User: The target is a Rieske domain-containing protein from Bacteroidota, possibly just one domain of it, and the binder is a 63-residue minibinder.

Target sequence: MFHLSRKIYSPLLVIFFLLASTNACKDEYTSVIPSVYVDMNFPIANMIELNIPGGFYYFADKGYGGIIVFRDLNDSSNPYLAYDAACTHEVSSTTRVVADASGIATCPTCKSQFILFSGNGSPIKGPAVEPLRQYRTSFIGGRIIIRN

Starting design: GDPELDREFNETEEALREAQRILIILLVENGYDPDAPPVREAIREIKRLRRRLRRLFRQMQQQ

A model of the two together, with the target as the first chain:
Amino acid sequence: MFHLSRKIYSPLLVIFFLLASTNACKDEYTSVIPSVYVDMNFPIANMIELNIPGGFYYFADKGYGGIIVFRDLNDSSNPYLAYDAACTHEVSSTTRVVADASGIATCPTCKSQFILFSGNGSPIKGPAVEPLRQYRTSFIGGRIIIRN
Amino acid sequence: GDPELDREFNETEEALREAQRILIILLVENGYDPDAPPVREAIREIKRLRRRLRRLFRQMQQQ
Repeated sequence: MFHLSRKIYSPLLVIFFLLASTNACKDEYTSVIPSVYVDMNFPIANMIELNIPGGFYYFADKGYGGIIVFRDLNDSSNPYLAYDAACTHEVSSTTRVVADASGIATCPTCKSQFILFSGNGSPIKGPAVEPLRQYRTSFIGGRIIIRN
Repeated sequence: GDPELDREFNETEEALREAQRILIILLVENGYDPDAPPVREAIREIKRLRRRLRRLFRQMQQQ
């Protein structure tokens, strides 16, 4: 009697665990910066900064805190990187990191610093410990496409 | 296009990549202080190189 009772419990616990696992597992990019709808498509032929390495352009009305589009240092078929400008230490749609000529972005409030080049967005100086939210980019026919 | 402008642009791009690599090393060595004199000098060099790239790019668009 006692061996049959234990075997009955084991199969039910496995089934429950598998169902809970599938329900808890969401296939979604996560960040401390809130997700907002982004759908951008623009040409760069007349945007001088996006045609030179280390150049950037700032879209104040896109993403959660604005979007920094950065032209990476390495040449490739897609050298463009896109970051939400919201600082990851004090998350607010109005506390924006400011990129400069060095490829570093600095939060003017908490002084955290983030590397923009090489698809990183990682903090190199705190108090922030989380990377900037990054958006996927495509570069097709002289146009940058940013969608989430 | 103008082969001389293309060469100058590529050489200046390479110099900029090296200058930015040096800036990261200097930031680490100086405790991520953007006002440390070696860091400030590295930032000035990067700004000079990017001004040159901007000028060269504009010239290349006119050919």

How does this design sit?

Advisor: Every structure and binding effect here is a model's prediction, not an experimental result. The binder lays two helices against the target. Along helix 1, E13 and L16 rest on target P53, R17 and Q20 meet L73, L23 touches S102, and I24 touches F117. In the connecting loop, Y32 leans on target I124. On helix 2, R50 and R54 form salt bridges with target E49, while F57 lies against I48 and N51.

User: What does R50L do as a first step?

Advisor: It gives a poorer predicted binder. In helix 2, R50 pairs with target E49 and lies against G54 and A101. Leucine has no charge to offer E49, which may be why the variant has no reliable pose. The starting design remains the current lead.

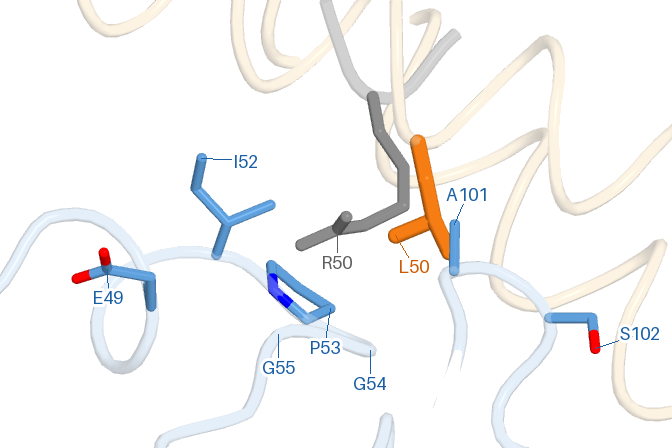
R50L near target E49, G54 and A101, with the old side chain gray, the new one orange and target residues blue. Each close-up shows one of several predicted models, with close polar atoms joined by dashes; some don't hold up in repeat predictions, and the text doesn't count them.

User: And E13R with I24V, both in helix 1?

Advisor: The modelled interaction gets weaker, so neither is kept. E13 sits on target P53 near the like-charged D75, and I24 touches F117. Arginine would remove that repulsion and valine would shorten the greasy side chain, but the placement becomes uncertain and the two effects cannot be separated.

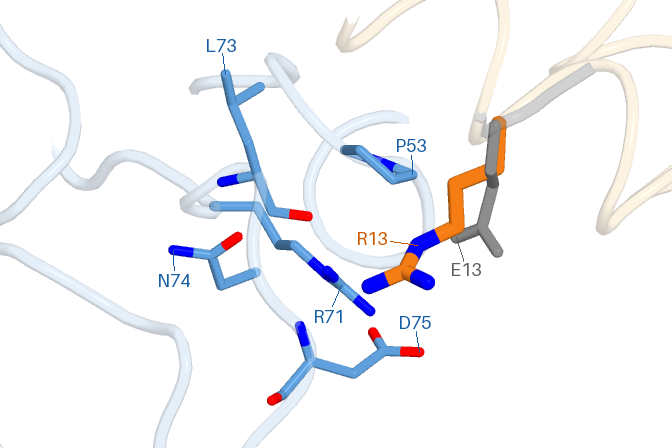
E13R, overlaid on the earlier pose, near target P53 and D75.

User: What about L27Q with P34R?

Advisor: This is a far better predicted binder and becomes the current lead. L27 in helix 1 only grazes target I104 and I124, and P34 in the loop only brushes Q113. Now Q27 hydrogen-bonds to Q113, while R34 forms a salt bridge with D100 and a hydrogen bond with S102. Polar partners seem to suit this patch, though neither mutation can take the credit alone.

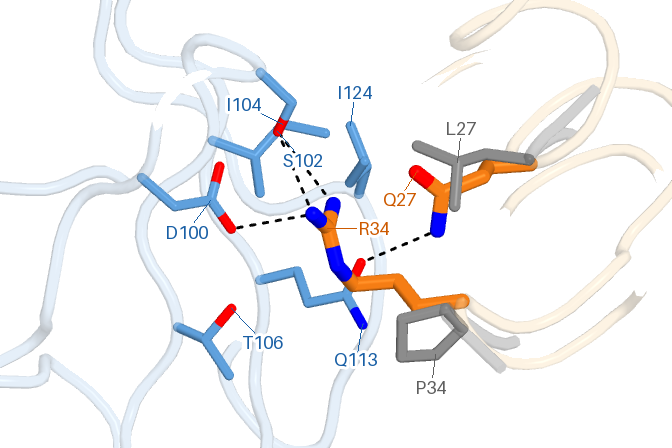
P34R and L27Q near target D100, S102 and Q113.

User: How do R50K and R54D fare together?

Advisor: They are computed to be strongly unfavorable, and both are dropped. Each arginine pairs with target E49; R50 also hydrogen-bonds to the P53 backbone, and R54 lies against I48 and I52. Lysine keeps one positive charge, aspartate reverses the other, and no dependable pose emerges.

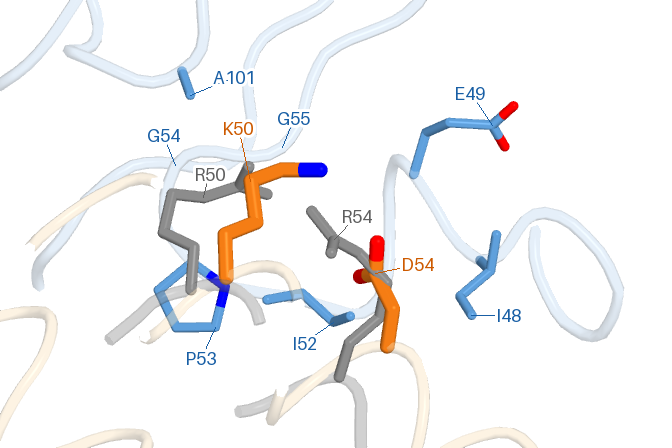
R50K and R54D near target I48, E49, I52 and P53.

User: And R54D alone?

Advisor: The modelled interaction again gets much weaker, so this mutation does heavy damage without R50K. The pose is uncertain, but aspartate would likely repel target E49 and is too short to cover I48 and I52 as arginine does.

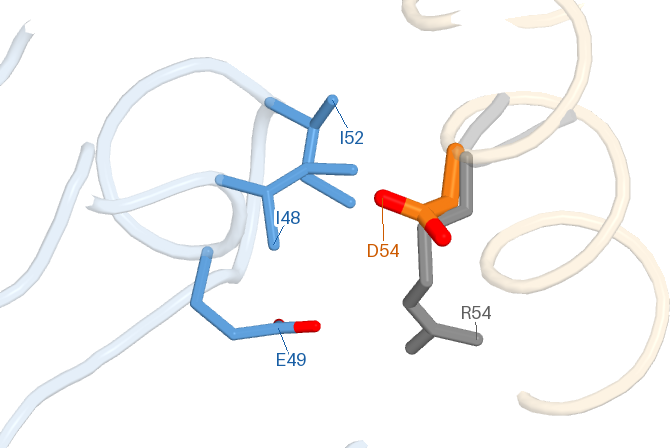
R54D, overlaid on the earlier pose, near target I48, E49 and I52.

User: What about R50K with R54S?

Advisor: That is a much poorer predicted binder, with no trustworthy placement. Serine brings no negative charge toward target E49, so repulsion is not needed for a large loss. Removing R54's salt bridge and nonpolar contacts may suffice, though lysine's share is unknown.

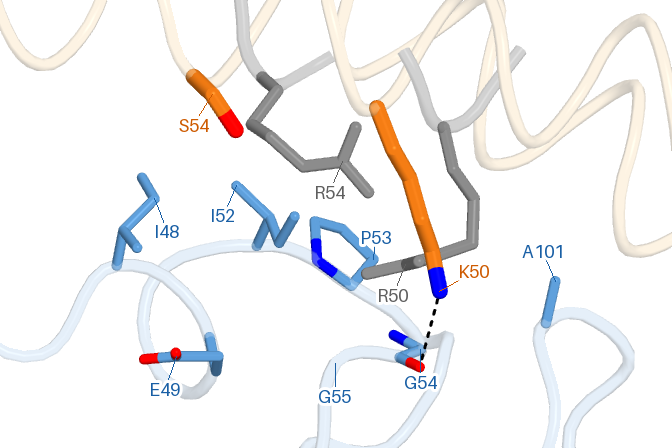
R50K and R54S near target I48, E49, I52 and P53.

User: What happens with E13Y?

Advisor: It is computed to be strongly unfavorable and is discarded. Y13 keeps the contact with target P53 and replaces the repulsion from D75 with a hydrogen bond, which looks attractive. However, binder Q20 loses its bond to the S102 backbone and I24 leaves I115. The ring may disturb how helix 1 sits, but the contacts do not clearly explain so large a loss.

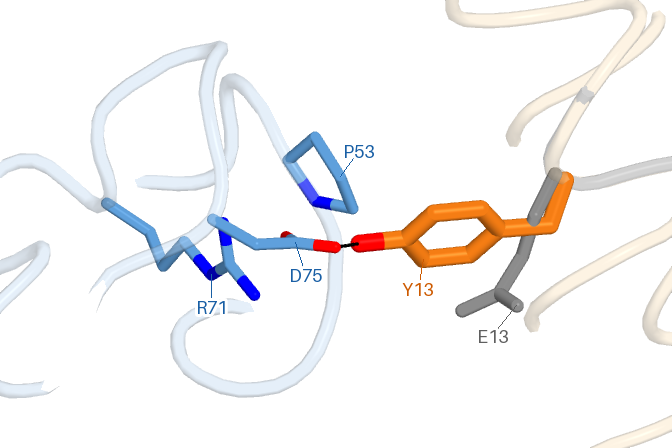
E13Y near target P53, R71 and D75, with the old binder overlaid on the new pose.

User: And I46T, in helix 2?

Advisor: The modelled interaction is about unchanged, and the current lead stays. I46 touches target S102, whereas the smaller threonine makes no lasting contact. That touch appears dispensable, although helix 1 contacts also rearrange.

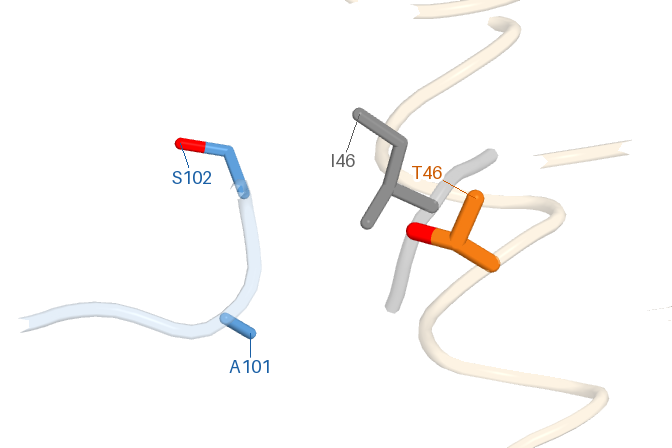
I46T near target A101 and S102.

User: What does R50I do?

Advisor: It yields a much poorer predicted binder with no settled pose. Like leucine, isoleucine can supply neither R50's salt bridge to target E49 nor its side-chain hydrogen bond to the P53 backbone. This site seems to need polar chemistry.

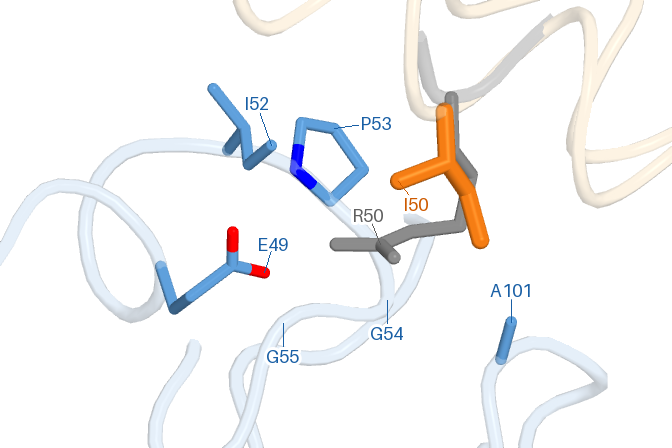
R50I, overlaid on the earlier pose, near target E49, P53 and G54.

User: How about L23W, in helix 1?

Advisor: The modelled interaction gets much weaker, so leucine stays. L23 hardly reaches target S102 and I104; tryptophan presses against both, and F117 too. Meanwhile, binder Q20 and Q27 lose their hydrogen bonds and I24 loses target I115, suggesting that the bulky side chain displaces its neighbors.

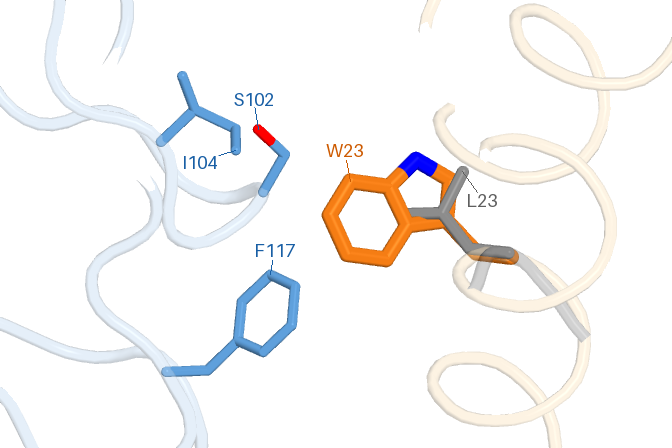
L23W near target S102, I104 and F117, with the old binder overlaid on the new pose.

User: And R17K, on the same helix?

Advisor: It is computed to be roughly neutral and is not adopted. R17 lies against target L73 and hydrogen-bonds to its backbone. Lysine gives up that bond but touches P53 and L73 and pairs with D75, while binder Q27 loses its bond to Q113. The gains and losses may cancel.

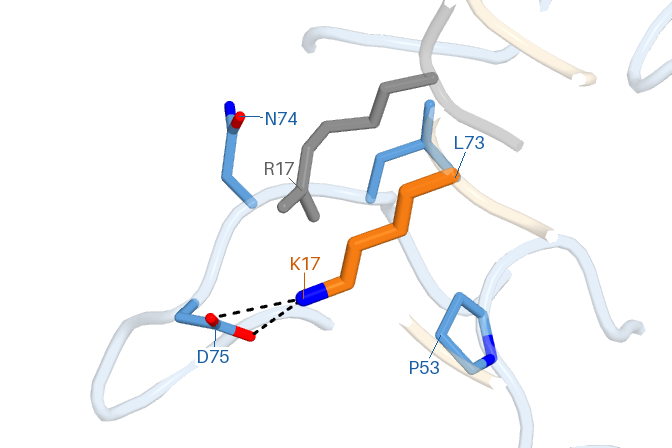
R17K near target P53, L73 and D75.

User: What about G31Y with R54Y?

Advisor: The pair makes a poorer predicted binder and is set aside. Loop position 31 only skims target K125 with either residue. Y54 keeps I48 but loses I52 and the E49 salt bridge, and the binder shifts. That fits the other losses at position 54, though G31Y may contribute.

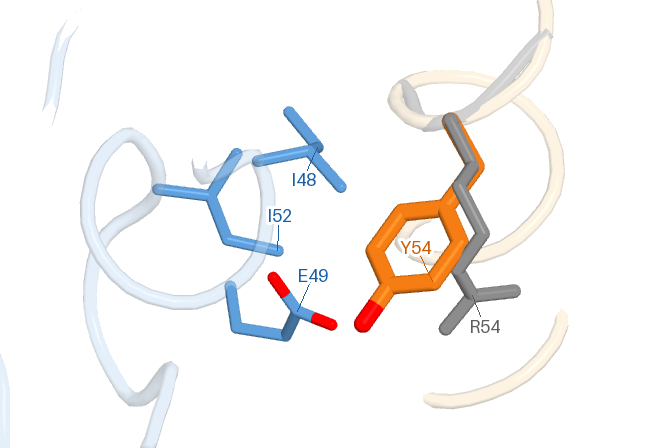
R54Y near target I48, E49 and I52, with the old binder overlaid on the new pose.

User: What does F57Y do?

Advisor: The modelled interaction gets stronger, and this becomes the current lead. The helix 2 ring still lies against target I48, N51 and I52, and its new hydroxyl allows a hydrogen bond to N51. The gain probably comes from adding that bond without sacrificing any packing.

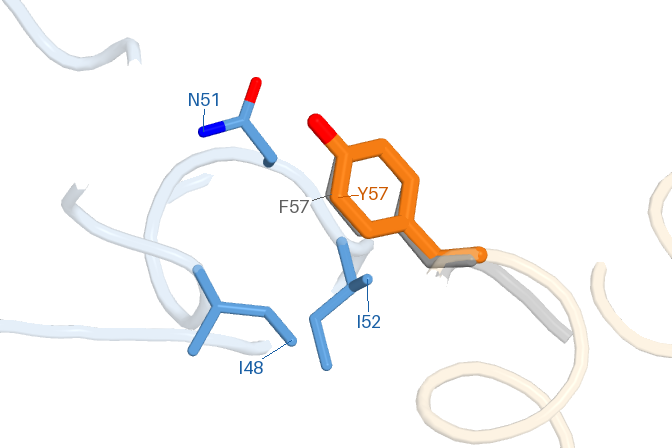
F57Y near target I48, N51 and I52.

User: And L23F?

Advisor: It is computed to be favorable and joins the current lead. Leucine only grazes target S102, while phenylalanine settles against S102 and I104. Binder Y32 also gains contacts with target Q113, I124 and K125, although I24 and V28 lose some packing. Phenylalanine seems to fill a space that tryptophan overfills.

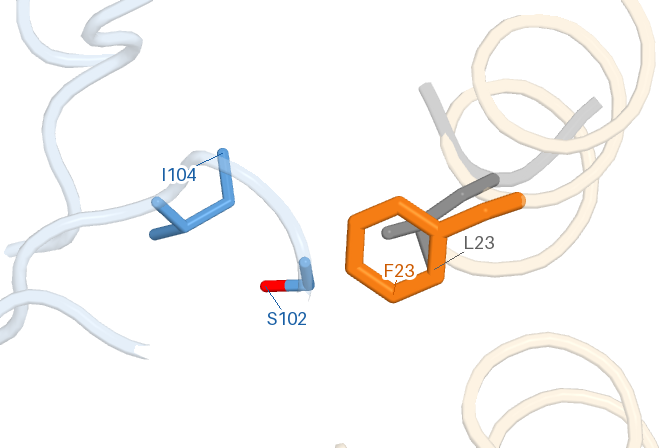
L23F near target S102 and I104.

User: How does I46M fare?

Advisor: It is a poorer predicted binder, so isoleucine stays. Both residues touch target S102, and the contacts do not explain the difference.

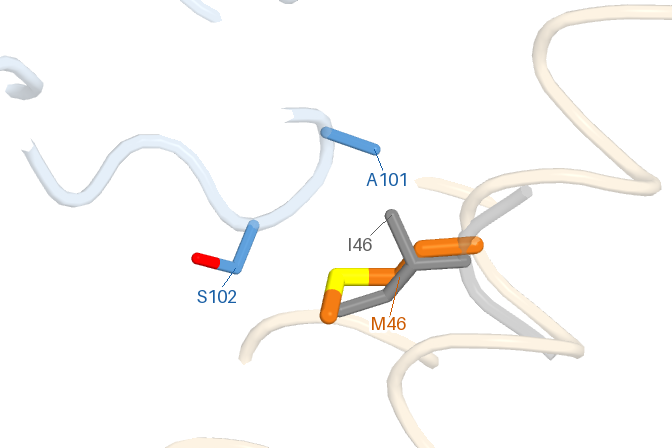
I46M near target A101 and S102.

User: What about L53R, in helix 2?

Advisor: The modelled interaction gets much weaker, and the mutation is dropped. L53 rests against target I52, and with arginine the binder has no reliable placement. A long, charged side chain probably fits badly in this nonpolar spot.

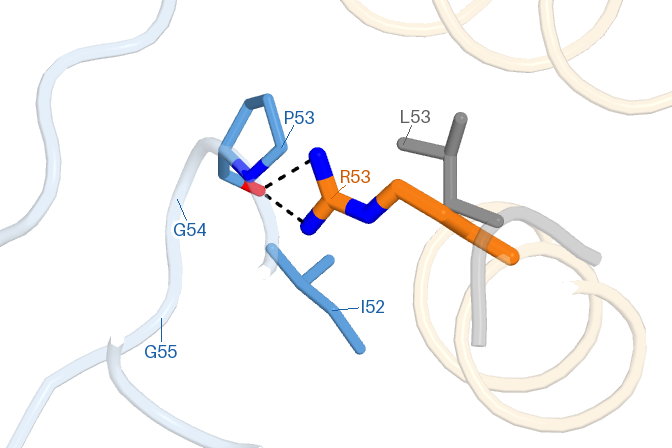
L53R near target I52, P53 and G54.

User: What does R17K do on the current lead?

Advisor: It is an equally good predicted binder, or nearly so, and arginine stays. Lysine still touches target L73 but hydrogen-bonds to N74 instead of the L73 backbone. This loop apparently offers several partners for a long, basic side chain.

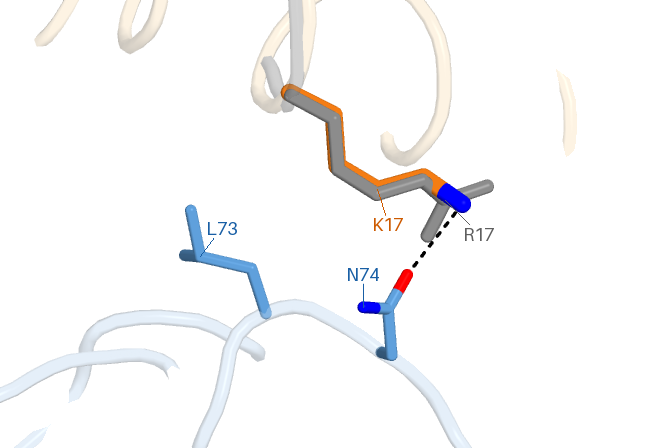
R17K near target L73 and N74.

User: And Y32R, in the binder's loop?

Advisor: It is computed to be unfavorable and is not kept. Y32 lies against target I124 and K125, and its backbone hydrogen-bonds to Q113. Arginine keeps K125 and bonds to the I124 backbone, but loses the I124 packing and the Q113 bond. A ring seems to suit this surface better.

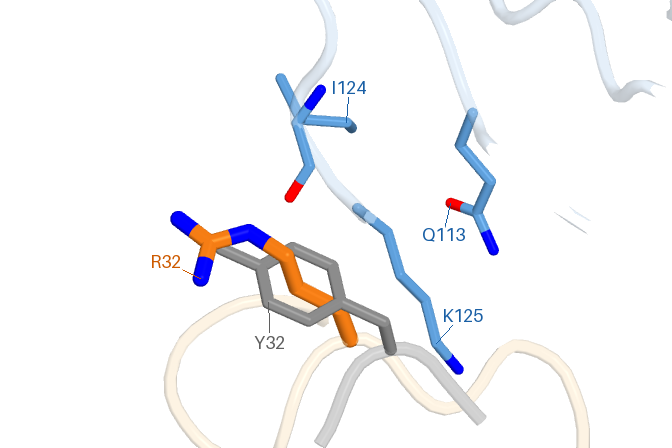
Y32R near target Q113, I124 and K125.

User: What about Y32F?

Advisor: The modelled interaction stays about the same, as does the current lead. Phenylalanine preserves the backbone bond to target Q113 and the contacts with I124 and K125, suggesting that the ring matters and the hydroxyl adds little.

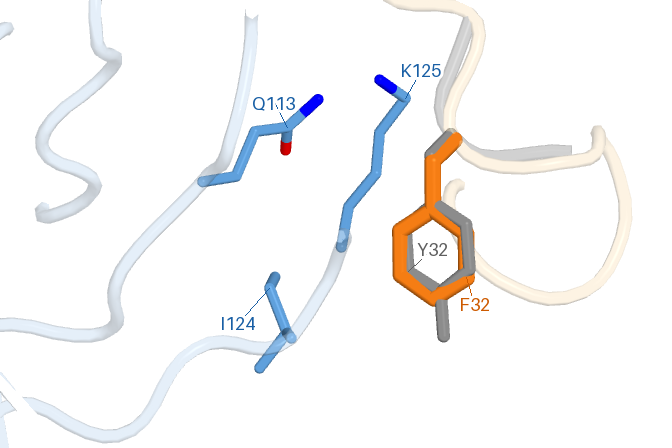
Y32F near target Q113, I124 and K125.

User: Which design comes out on top?

Advisor: The one carrying L23F, L27Q, P34R and F57Y. It is a far better predicted binder than the start, and its interface is modelled with confidence.

Final design: GDPELDREFNETEEALREAQRIFIILQVENGYDRDAPPVREAIREIKRLRRRLRRLYRQMQQQ

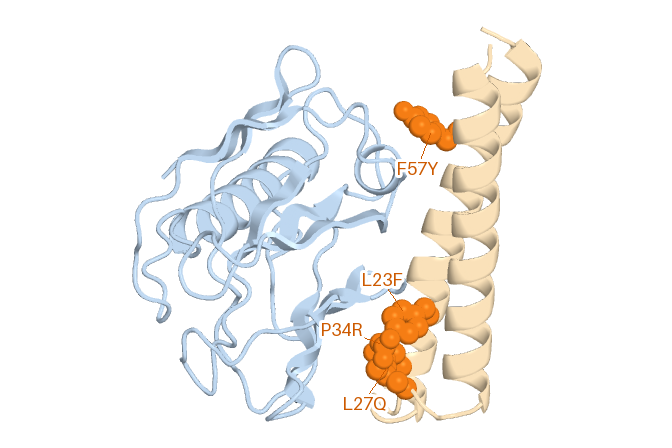
The final complex, with the target pale blue, the binder pale orange and side chains that differ from the start as orange spheres.

User: So what does this target want from a binder?

Advisor: On helix 2, the predictions favor arginines at 50 and 54 facing target E49, leucine at 53 against I52, and tyrosine at 57 to cover I48 and hydrogen-bond to N51. At the other end of the interface, they favor Q27 and R34 together, reaching target Q113, D100 and S102. They also favor phenylalanine at 23 against S102 and I104, and an aromatic ring at 32 against I124 and K125. Position 17 accepts arginine or lysine, and 46 accepts isoleucine or threonine.

They disfavor nonpolar residues at 50, an acid at 54, arginine at 32 or 53, methionine at 46, tyrosine at 13 and tryptophan at 23. Added contacts tend to help the modelled interaction when the surrounding hydrogen bonds and salt bridges survive.